The target was the flagellar export protein FliJ from Paracoccaceae.

Target sequence: MDKQLVALRNLTGLVLDAERMKLQQIIKAEQDLAKQVAELDRESNKRAAQLLAKGGMDTALLAGADLRWQNWVQQQKRSLNTRRSAILAKQEEQRLKAQKAFGQAEAVARLLEKSAEEARLKSGRA

Starting minibinder: MSLLEILKVVKEIAEDAIEQAKSMIDEAAEGGDDDDAEEGEEILAELEDLKSDVIEAIREQEAA

Predicted structure:
Amino acid sequence: MDKQLVALRNLTGLVLDAERMKLQQIIKAEQDLAKQVAELDRESNKRAAQLLAKGGMDTALLAGADLRWQNWVQQQKRSLNTRRSAILAKQEEQRLKAQKAFGQAEAVARLLEKSAEEARLKSGRA
Amino acid sequence: MSLLEILKVVKEIAEDAIEQAKSMIDEAAEGGDDDDAEEGEEILAELEDLKSDVIEAIREQEAA
Repeated sequence: MDKQLVALRNLTGLVLDAERMKLQQIIKAEQDLAKQVAELDRESNKRAAQLLAKGGMDTALLAGADLRWQNWVQQQKRSLNTRRSAILAKQEEQRLKAQKAFGQAEAVARLLEKSAEEARLKSGRA
Repeated sequence: MSLLEILKVVKEIAEDAIEQAKSMIDEAAEGGDDDDAEEGEEILAELEDLKSDVIEAIREQEAA
């Protein structure tokens, strides 16, 4: 019984490790998309600061190019944030799988502890 | 040993662990130890969930 229970603890531990690794991969993917959105925001702010620094010179050509670029930025952010929403849903699914695997591994570990303590008390070990 | 045979062995081990948890709950309840009985019930619930996952894995393997 204890040898088989040790094997079950090891197996449930390996499953937990795999589910946690999958979760970390999904978290990293979302973080990478969040960084891309932040980078677009930084470039947008940098461009706005550059336009203000020109002091109101003739900007008719700059205004047209700026509008096209701002539309492109907003389109990219919308696409990235849509992808982030989908990834966040997968992240929650994977978090629940990791939580379930943790509960199972913990239960097996606690049962093994109680079995080993009962054996020690019955054997009278010091 | 095939994957299916391994899964069936794991199912038997989970079933034995479930019976051990039930015995712990019964002993705790007879002794009036509510904390041990509650811990046993938590362990049992997780073991039943583990057994259910193993049964599903067996079904998937048999369909392959």

Every structure and binding outcome here was computed, and none was measured.

## Candidate 1: Asp53

With glutamate in place of the binder's Asp53, predicted binding was judged worse than in the starting design. The aspartate, on helix 2, had formed a salt bridge with target Lys100 and a hydrogen bond to target Gln104. The variant could not be placed reliably and was dropped. Since the charge was unchanged, side-chain length probably mattered.

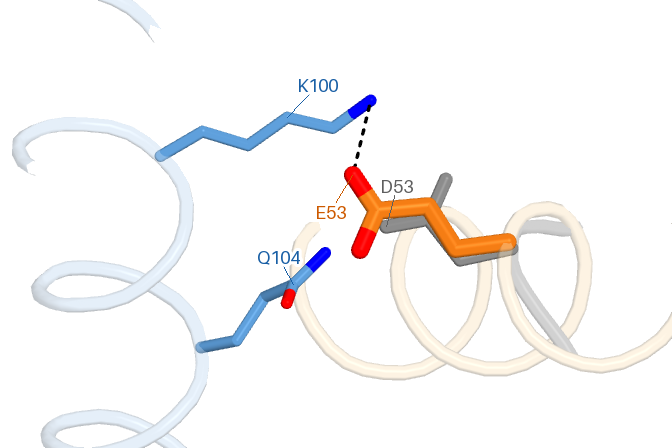
Glutamate (new side chain, orange) in place of Asp53 (old side chain, gray), with target Lys100 and Gln104 in blue. These views use one predicted model apiece and draw its polar contacts as dashes; only those that persist from model to model count as bonds in the text.

## Candidate 2: Ile13 and Glu46

Aspartate in place of Ile13, together with glycine in place of Glu46, was predicted to cost affinity. Ile13 had rested against target Gln4 and Leu8, and Glu46 against target Gly103 and Ala107. No dependable complex emerged. A charge beside leucine and a helix-loosening glycine were both plausible causes.

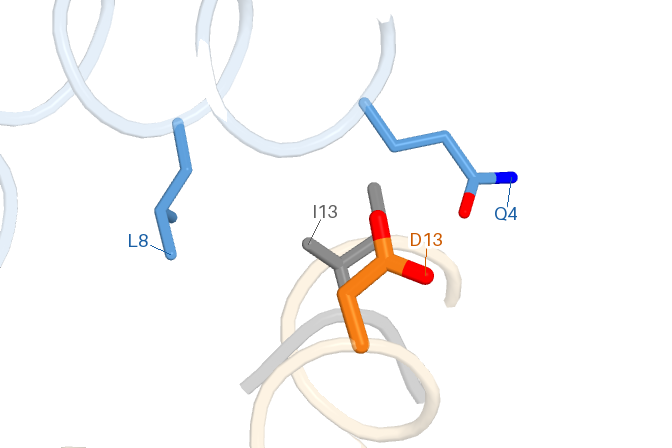
Aspartate in place of Ile13, overlaid on the earlier pose, near target Gln4 and Leu8.

## Candidate 3: Leu50

Given tyrosine in place of Leu50, the binder was expected to bind less readily. The leucine had nestled against target Leu8, Thr12 and Gln104. The variant's position was uncertain, but a large ring with a polar tip may have fitted this patch poorly.

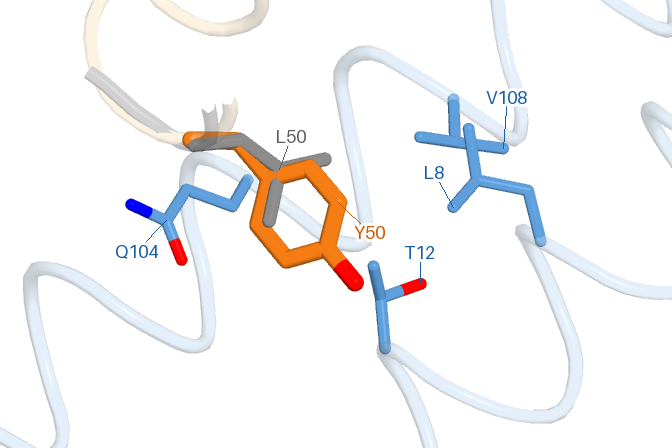
Tyrosine in place of Leu50, among target Leu8, Thr12, Gln104 and Val108.

## Candidate 4: Asp53

Predicted affinity decreased with tyrosine in place of Asp53. The substitution removed the charge that had paired with target Lys100, and no convincing binding mode was found. Taken with the glutamate result, this suggested that the site beside target Lys100 and Gln104 preferred something both short and acidic.

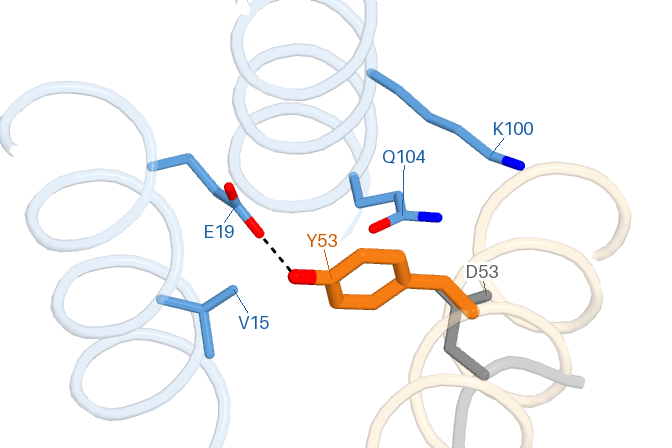
Tyrosine in place of Asp53, with target Val15, Glu19, Lys100 and Gln104.

## Candidate 5: Gln20

With lysine in place of Gln20, the candidate far outperformed the starting design in predicted binding. The glutamine, on helix 1, had leaned on target Leu111. Lysine instead lay against target Met1 and formed a salt bridge with target Glu118. Binder Met24 also gained contact with target Ser115, while binder Asp16 left target Met1.

Target Glu118 had been sitting near the binder's Glu27, a like charge, so a positive side chain plausibly helped by giving it a partner in an otherwise repulsive neighbourhood. This became the best design so far.

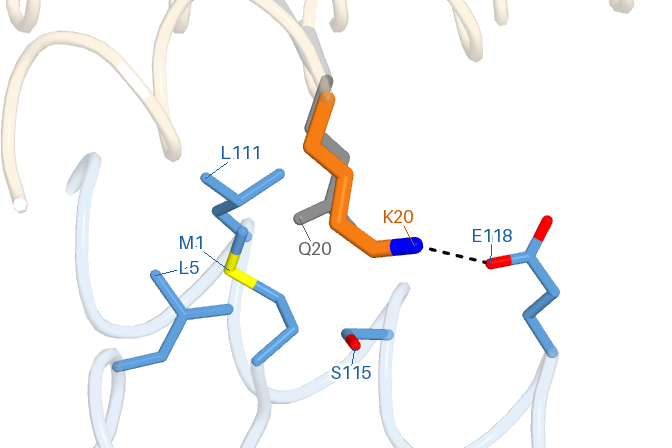
Lysine in place of Gln20, with target Met1, Leu111, Ser115 and Glu118.

## Candidate 6: Ile43 and Glu46

Valine in place of Ile43 and leucine in place of Glu46 were assessed together against the best design so far, and modelled binding was far worse. Ile43 had packed against target Ala107, Arg110 and Lys114, and Glu46 against target Gly103 and Ala107. Valine is shorter and less suited to helices, and leucine removed a charge, but the complex was too uncertain to interpret and neither substitution was tried alone.

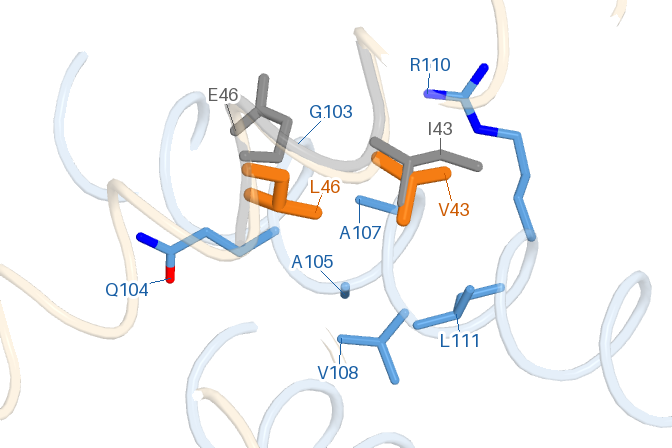
Valine in place of Ile43 and leucine in place of Glu46, overlaid on the earlier pose, near target Gly103, Ala107 and Arg110.

## Candidate 7: Glu39

The candidate with arginine in place of Glu39 was predicted to lose a great deal of affinity. The glutamate had made salt bridges to target Arg110 and Lys114, and had also lain along the lysine. No trustworthy arrangement was found afterwards, most likely because a positive charge was repelled by this basic patch.

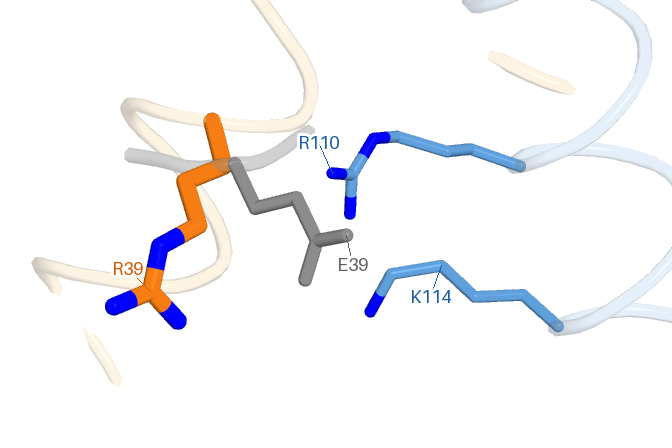
Arginine in place of Glu39, beside target Arg110 and Lys114.

## Candidate 8: Met24

Carrying phenylalanine in place of Met24, the binder was modelled as binding less readily. Methionine had touched target Leu111, Lys114 and Ser115, whereas the ring kept only Lys114. Binder Lys20 traded target Glu118 for a salt bridge with target Asp2 and contact with Leu111, and binder Asp36 lost its salt bridge to target Lys114. The flexible methionine probably followed this surface better than a rigid ring could.

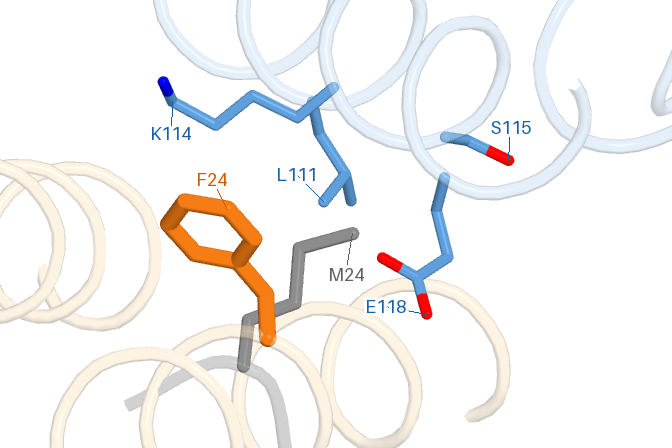
Phenylalanine in place of Met24, with target Leu111, Lys114, Ser115 and Glu118.

## Candidate 9: Leu50

Computed affinity fell sharply with threonine in place of Leu50, and the binder had no well-defined position. Threonine is smaller, more polar and branched close to the backbone, so it presumably could not reproduce leucine's fit against target Leu8, Thr12 and Gln104.

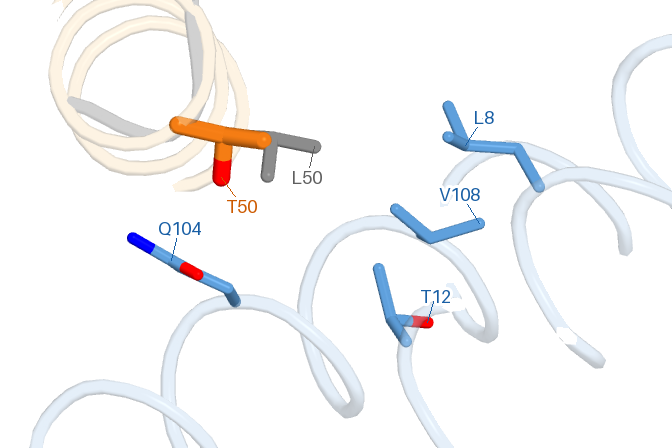
Threonine in place of Leu50, overlaid on the earlier pose, with target Leu8, Thr12, Gln104 and Val108.

## Candidate 10: Asp36 and Glu39

With glutamate in place of Asp36 and aspartate in place of Glu39, the best design so far was surpassed in predicted binding. Position 36 still paired with target Lys114, and position 39 with target Arg110 and Lys114, though it no longer packed along the lysine. Exchanging the lengths of the acids may have improved their geometry, but the contacts did not explain the gain. Both substitutions were carried forward with Lys20.

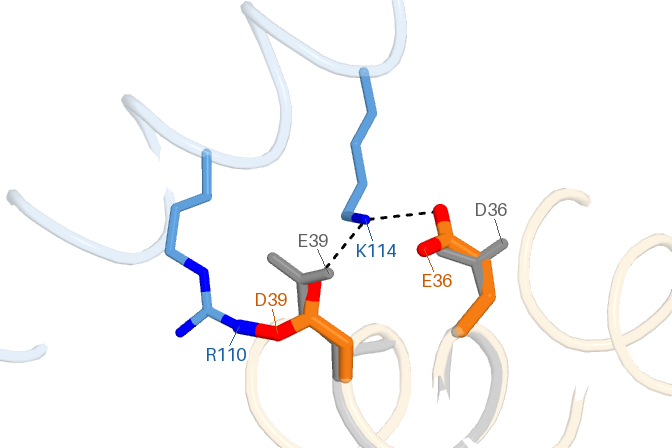
Glutamate in place of Asp36 and aspartate in place of Glu39, with target Arg110 and Lys114.

## Candidate 11: Leu50

Aspartate in place of Leu50 gave predicted binding far worse than that of the best design so far, with no credible docking arrangement. A short carboxylate offers little nonpolar surface to target Leu8 and Thr12, and stripping water from it there would probably have been costly.

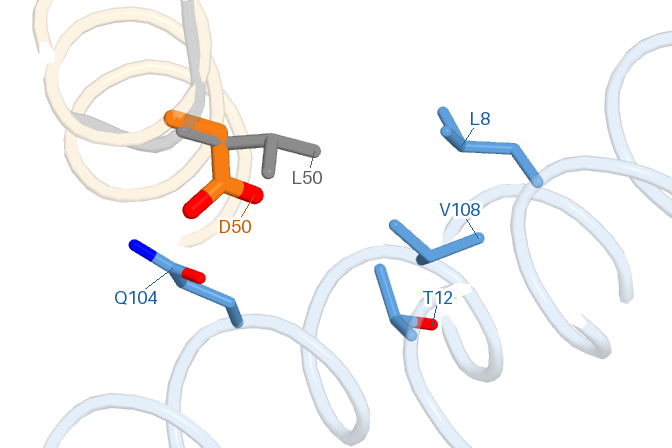
Aspartate in place of Leu50, overlaid on the earlier pose, with target Leu8, Thr12, Gln104 and Val108.

## Candidate 12: Ile13

The candidate with tyrosine in place of Ile13 was predicted to gain affinity. Isoleucine had touched target Gln4 and Leu8, while tyrosine kept Gln4 and exchanged Leu8 for Ala7. An alanine leaves a shallow spot on a helix, which a broad ring may have covered better. Tyr13 joined Lys20, Glu36 and Asp39 in the best design so far.

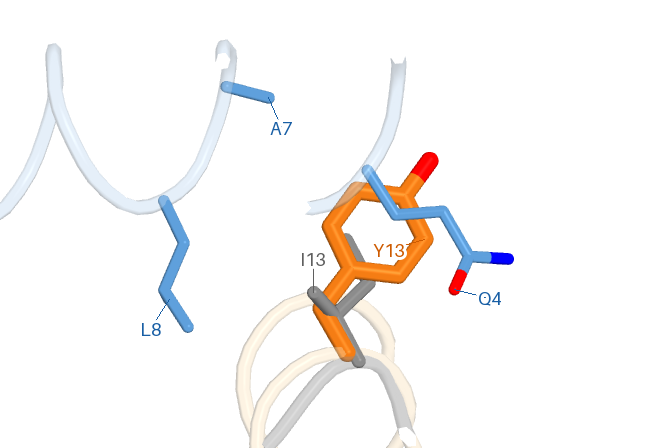
Tyrosine in place of Ile13, with target Gln4, Ala7 and Leu8.

## Candidate 13: Gly40

With aspartate in place of Gly40, the binder was expected to bind about as before. Glycine had made no consistent contact, and aspartate added a salt bridge to target Lys114. Binder Tyr13 gained target Leu8, but binder Leu50 lost it, and binder Glu42 lost its salt bridge to target Arg110. The gains and losses may have cancelled, and glycine stayed.

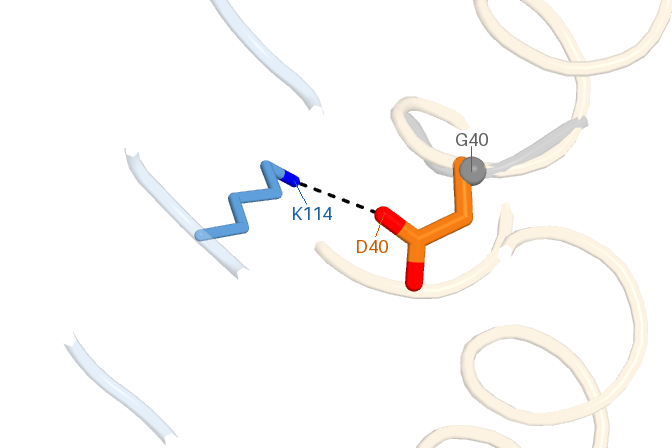
Aspartate in place of Gly40, beside target Lys114.

## Candidate 14: Val10 and Asp39

With tyrosine in place of Val10 and glutamate in place of Asp39, predicted affinity was roughly maintained. Tyrosine kept valine's contact with target Leu11 and added Ala7. Glutamate preserved the salt bridges to target Arg110 and Lys114 and again lay along the lysine. Binder Tyr13 took over target Leu8 from binder Leu50, and binder Asp16 touched target Gln4. Neither substitution was kept.

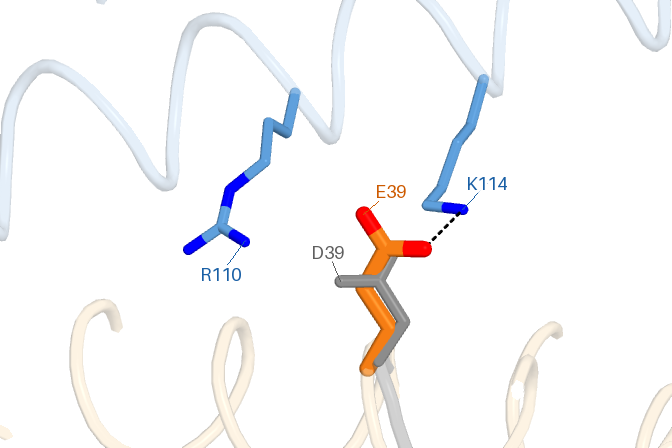
Glutamate in place of Asp39, with target Arg110 and Lys114.

## Candidate 15: Asp49 and Leu50

Methionine in place of Asp49, with phenylalanine in place of Leu50, left the best design so far as much the better predicted binder. Phenylalanine retained leucine's contacts with target Leu8, Thr12 and Gln104. Methionine found no lasting partner, giving up aspartate's salt bridge to target Lys100 and hydrogen bond to Gln104, although binder Ile43 gained target Leu111. The lost polar contacts were a likely cause, but the ring could not be cleared, particularly as tyrosine had fared poorly there.

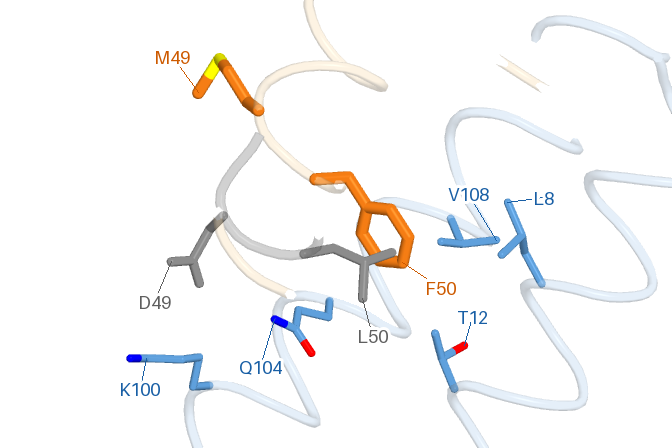
Methionine in place of Asp49 and phenylalanine in place of Leu50, with target Leu8, Thr12, Lys100 and Gln104.

## Candidate 16: Val10

Tyrosine in place of Val10, this time alone, was judged about equivalent to the best design so far in predicted binding. The ring again added target Ala7 to Leu11, with the same shifts at binder Tyr13, Asp16 and Leu50, and valine was retained. Comparison with candidate 14 suggested that either acid served at position 39. That hinted, only indirectly, that Glu36 lay behind the gain in candidate 10.

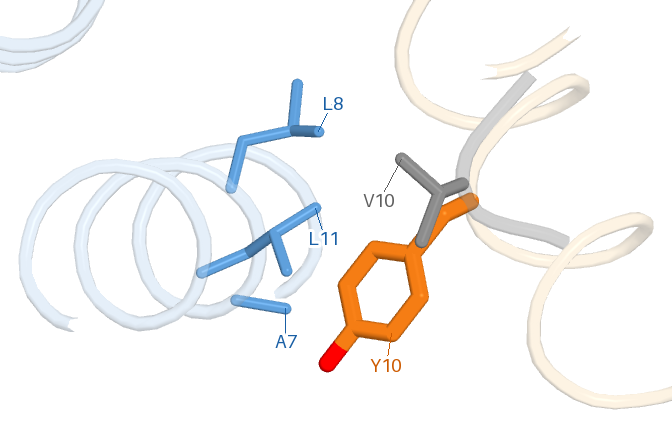
Tyrosine in place of Val10, with target Ala7, Leu8 and Leu11.

## Candidate 17: Lys20

With tryptophan in place of Lys20, the binder was predicted to suffer a large loss of affinity, and its placement became unreliable. A bulky neutral ring could not replace the salt bridge to target Glu118. Lysine had now beaten both glutamine and tryptophan, which pointed to its charge as the useful feature.

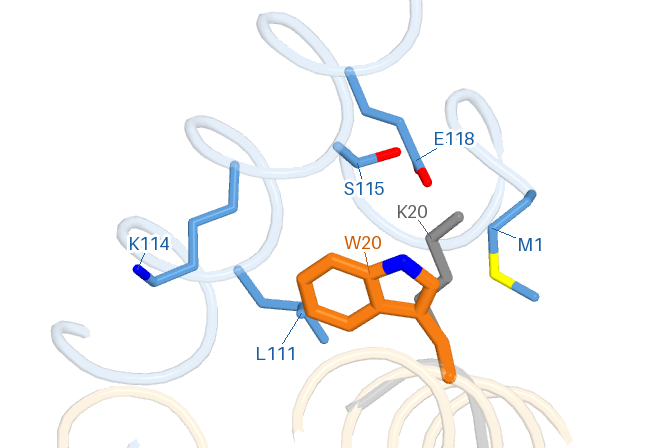
Tryptophan in place of Lys20, overlaid on the earlier pose, near target Met1, Leu111 and Glu118.

## Candidate 18: Leu50

Given glutamate in place of Leu50, the binder was expected to bind far less readily, and no clear complex formed in the prediction. Though longer than aspartate, glutamate still brought a charge to where leucine had met target Leu8, Thr12 and Gln104. The results at this position were all consistent with a need for a nonpolar side chain of about leucine's size.

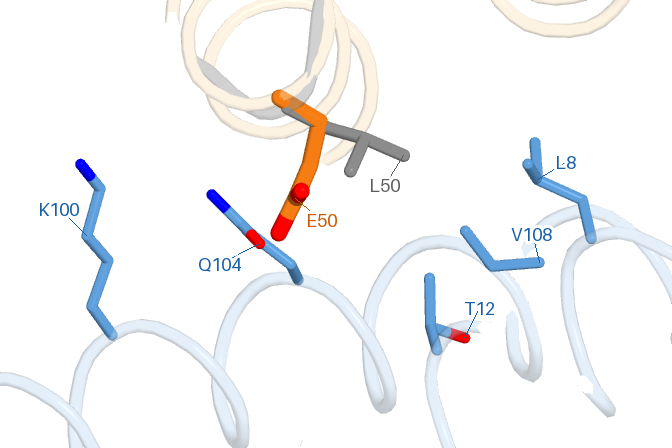
Glutamate in place of Leu50, overlaid on the earlier pose, with target Leu8, Thr12, Lys100 and Gln104.

## Candidate 19: Asp39

Histidine in place of Asp39 left the best design so far a long way ahead in predicted binding. Aspartate had made salt bridges to target Arg110 and Lys114, which the largely neutral histidine only grazed. Binder Lys20 and Glu42 also lost their salt bridges to target Glu118 and Arg110, respectively, while binder Ala21 gained contact with target Leu111. As with arginine, the missing negative charge was the likely cause.

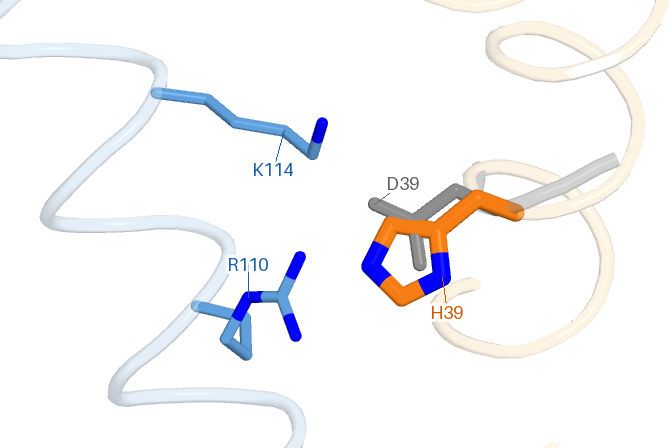
Histidine in place of Asp39, with target Arg110 and Lys114.

## The final design

The best design overall was candidate 12, which was predicted to bind far better than the start, with a confidently modelled interface. It carried tyrosine in place of Ile13, lysine in place of Gln20, glutamate in place of Asp36 and aspartate in place of Glu39.

Final sequence: MSLLEILKVVKEYAEDAIEKAKSMIDEAAEGGDDDEAEDGEEILAELEDLKSDVIEAIREQEAA

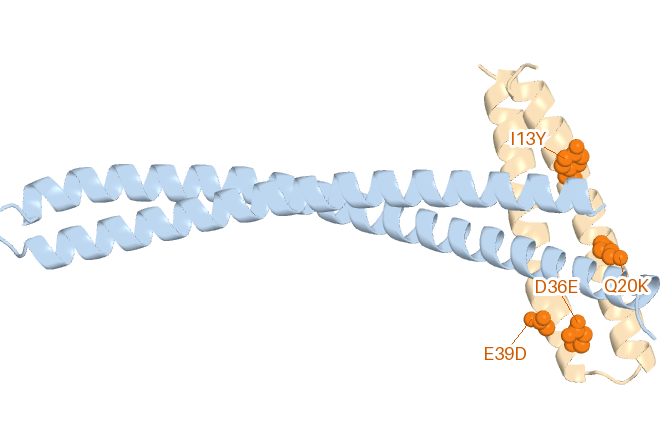
The final complex, with the target in pale blue, the binder in pale orange and the side chains that differ from the start as orange spheres.

## What this target wanted from a binder

On binder helix 2, the predictions favored acids facing the target's basic residues. Binder Glu36, Asp39 and Glu42 engaged the patch formed by target Arg110 and Lys114. Position 39 accepted either acid but not arginine or histidine, and another acid at position 40 brought no clear benefit. Further along, binder Asp49 and Asp53 held target Lys100 and Gln104, with aspartate preferred at 53 even over glutamate. Binder Ile43, Glu46 and Leu50 supplied the packing, and leucine was favored at 50 over every polar, charged or aromatic alternative tried, although phenylalanine was never tested alone.

On binder helix 1, the predictions favored lysine at 20 to meet target Glu118, flexible methionine over phenylalanine at 24, and tyrosine at 13 against target Gln4 and Ala7. Position 10 took valine or tyrosine about equally well. The substitutions most clearly disfavored were those that removed the complementary charge at binder position 20 or 39, or put a small polar or acidic side chain in place of Leu50.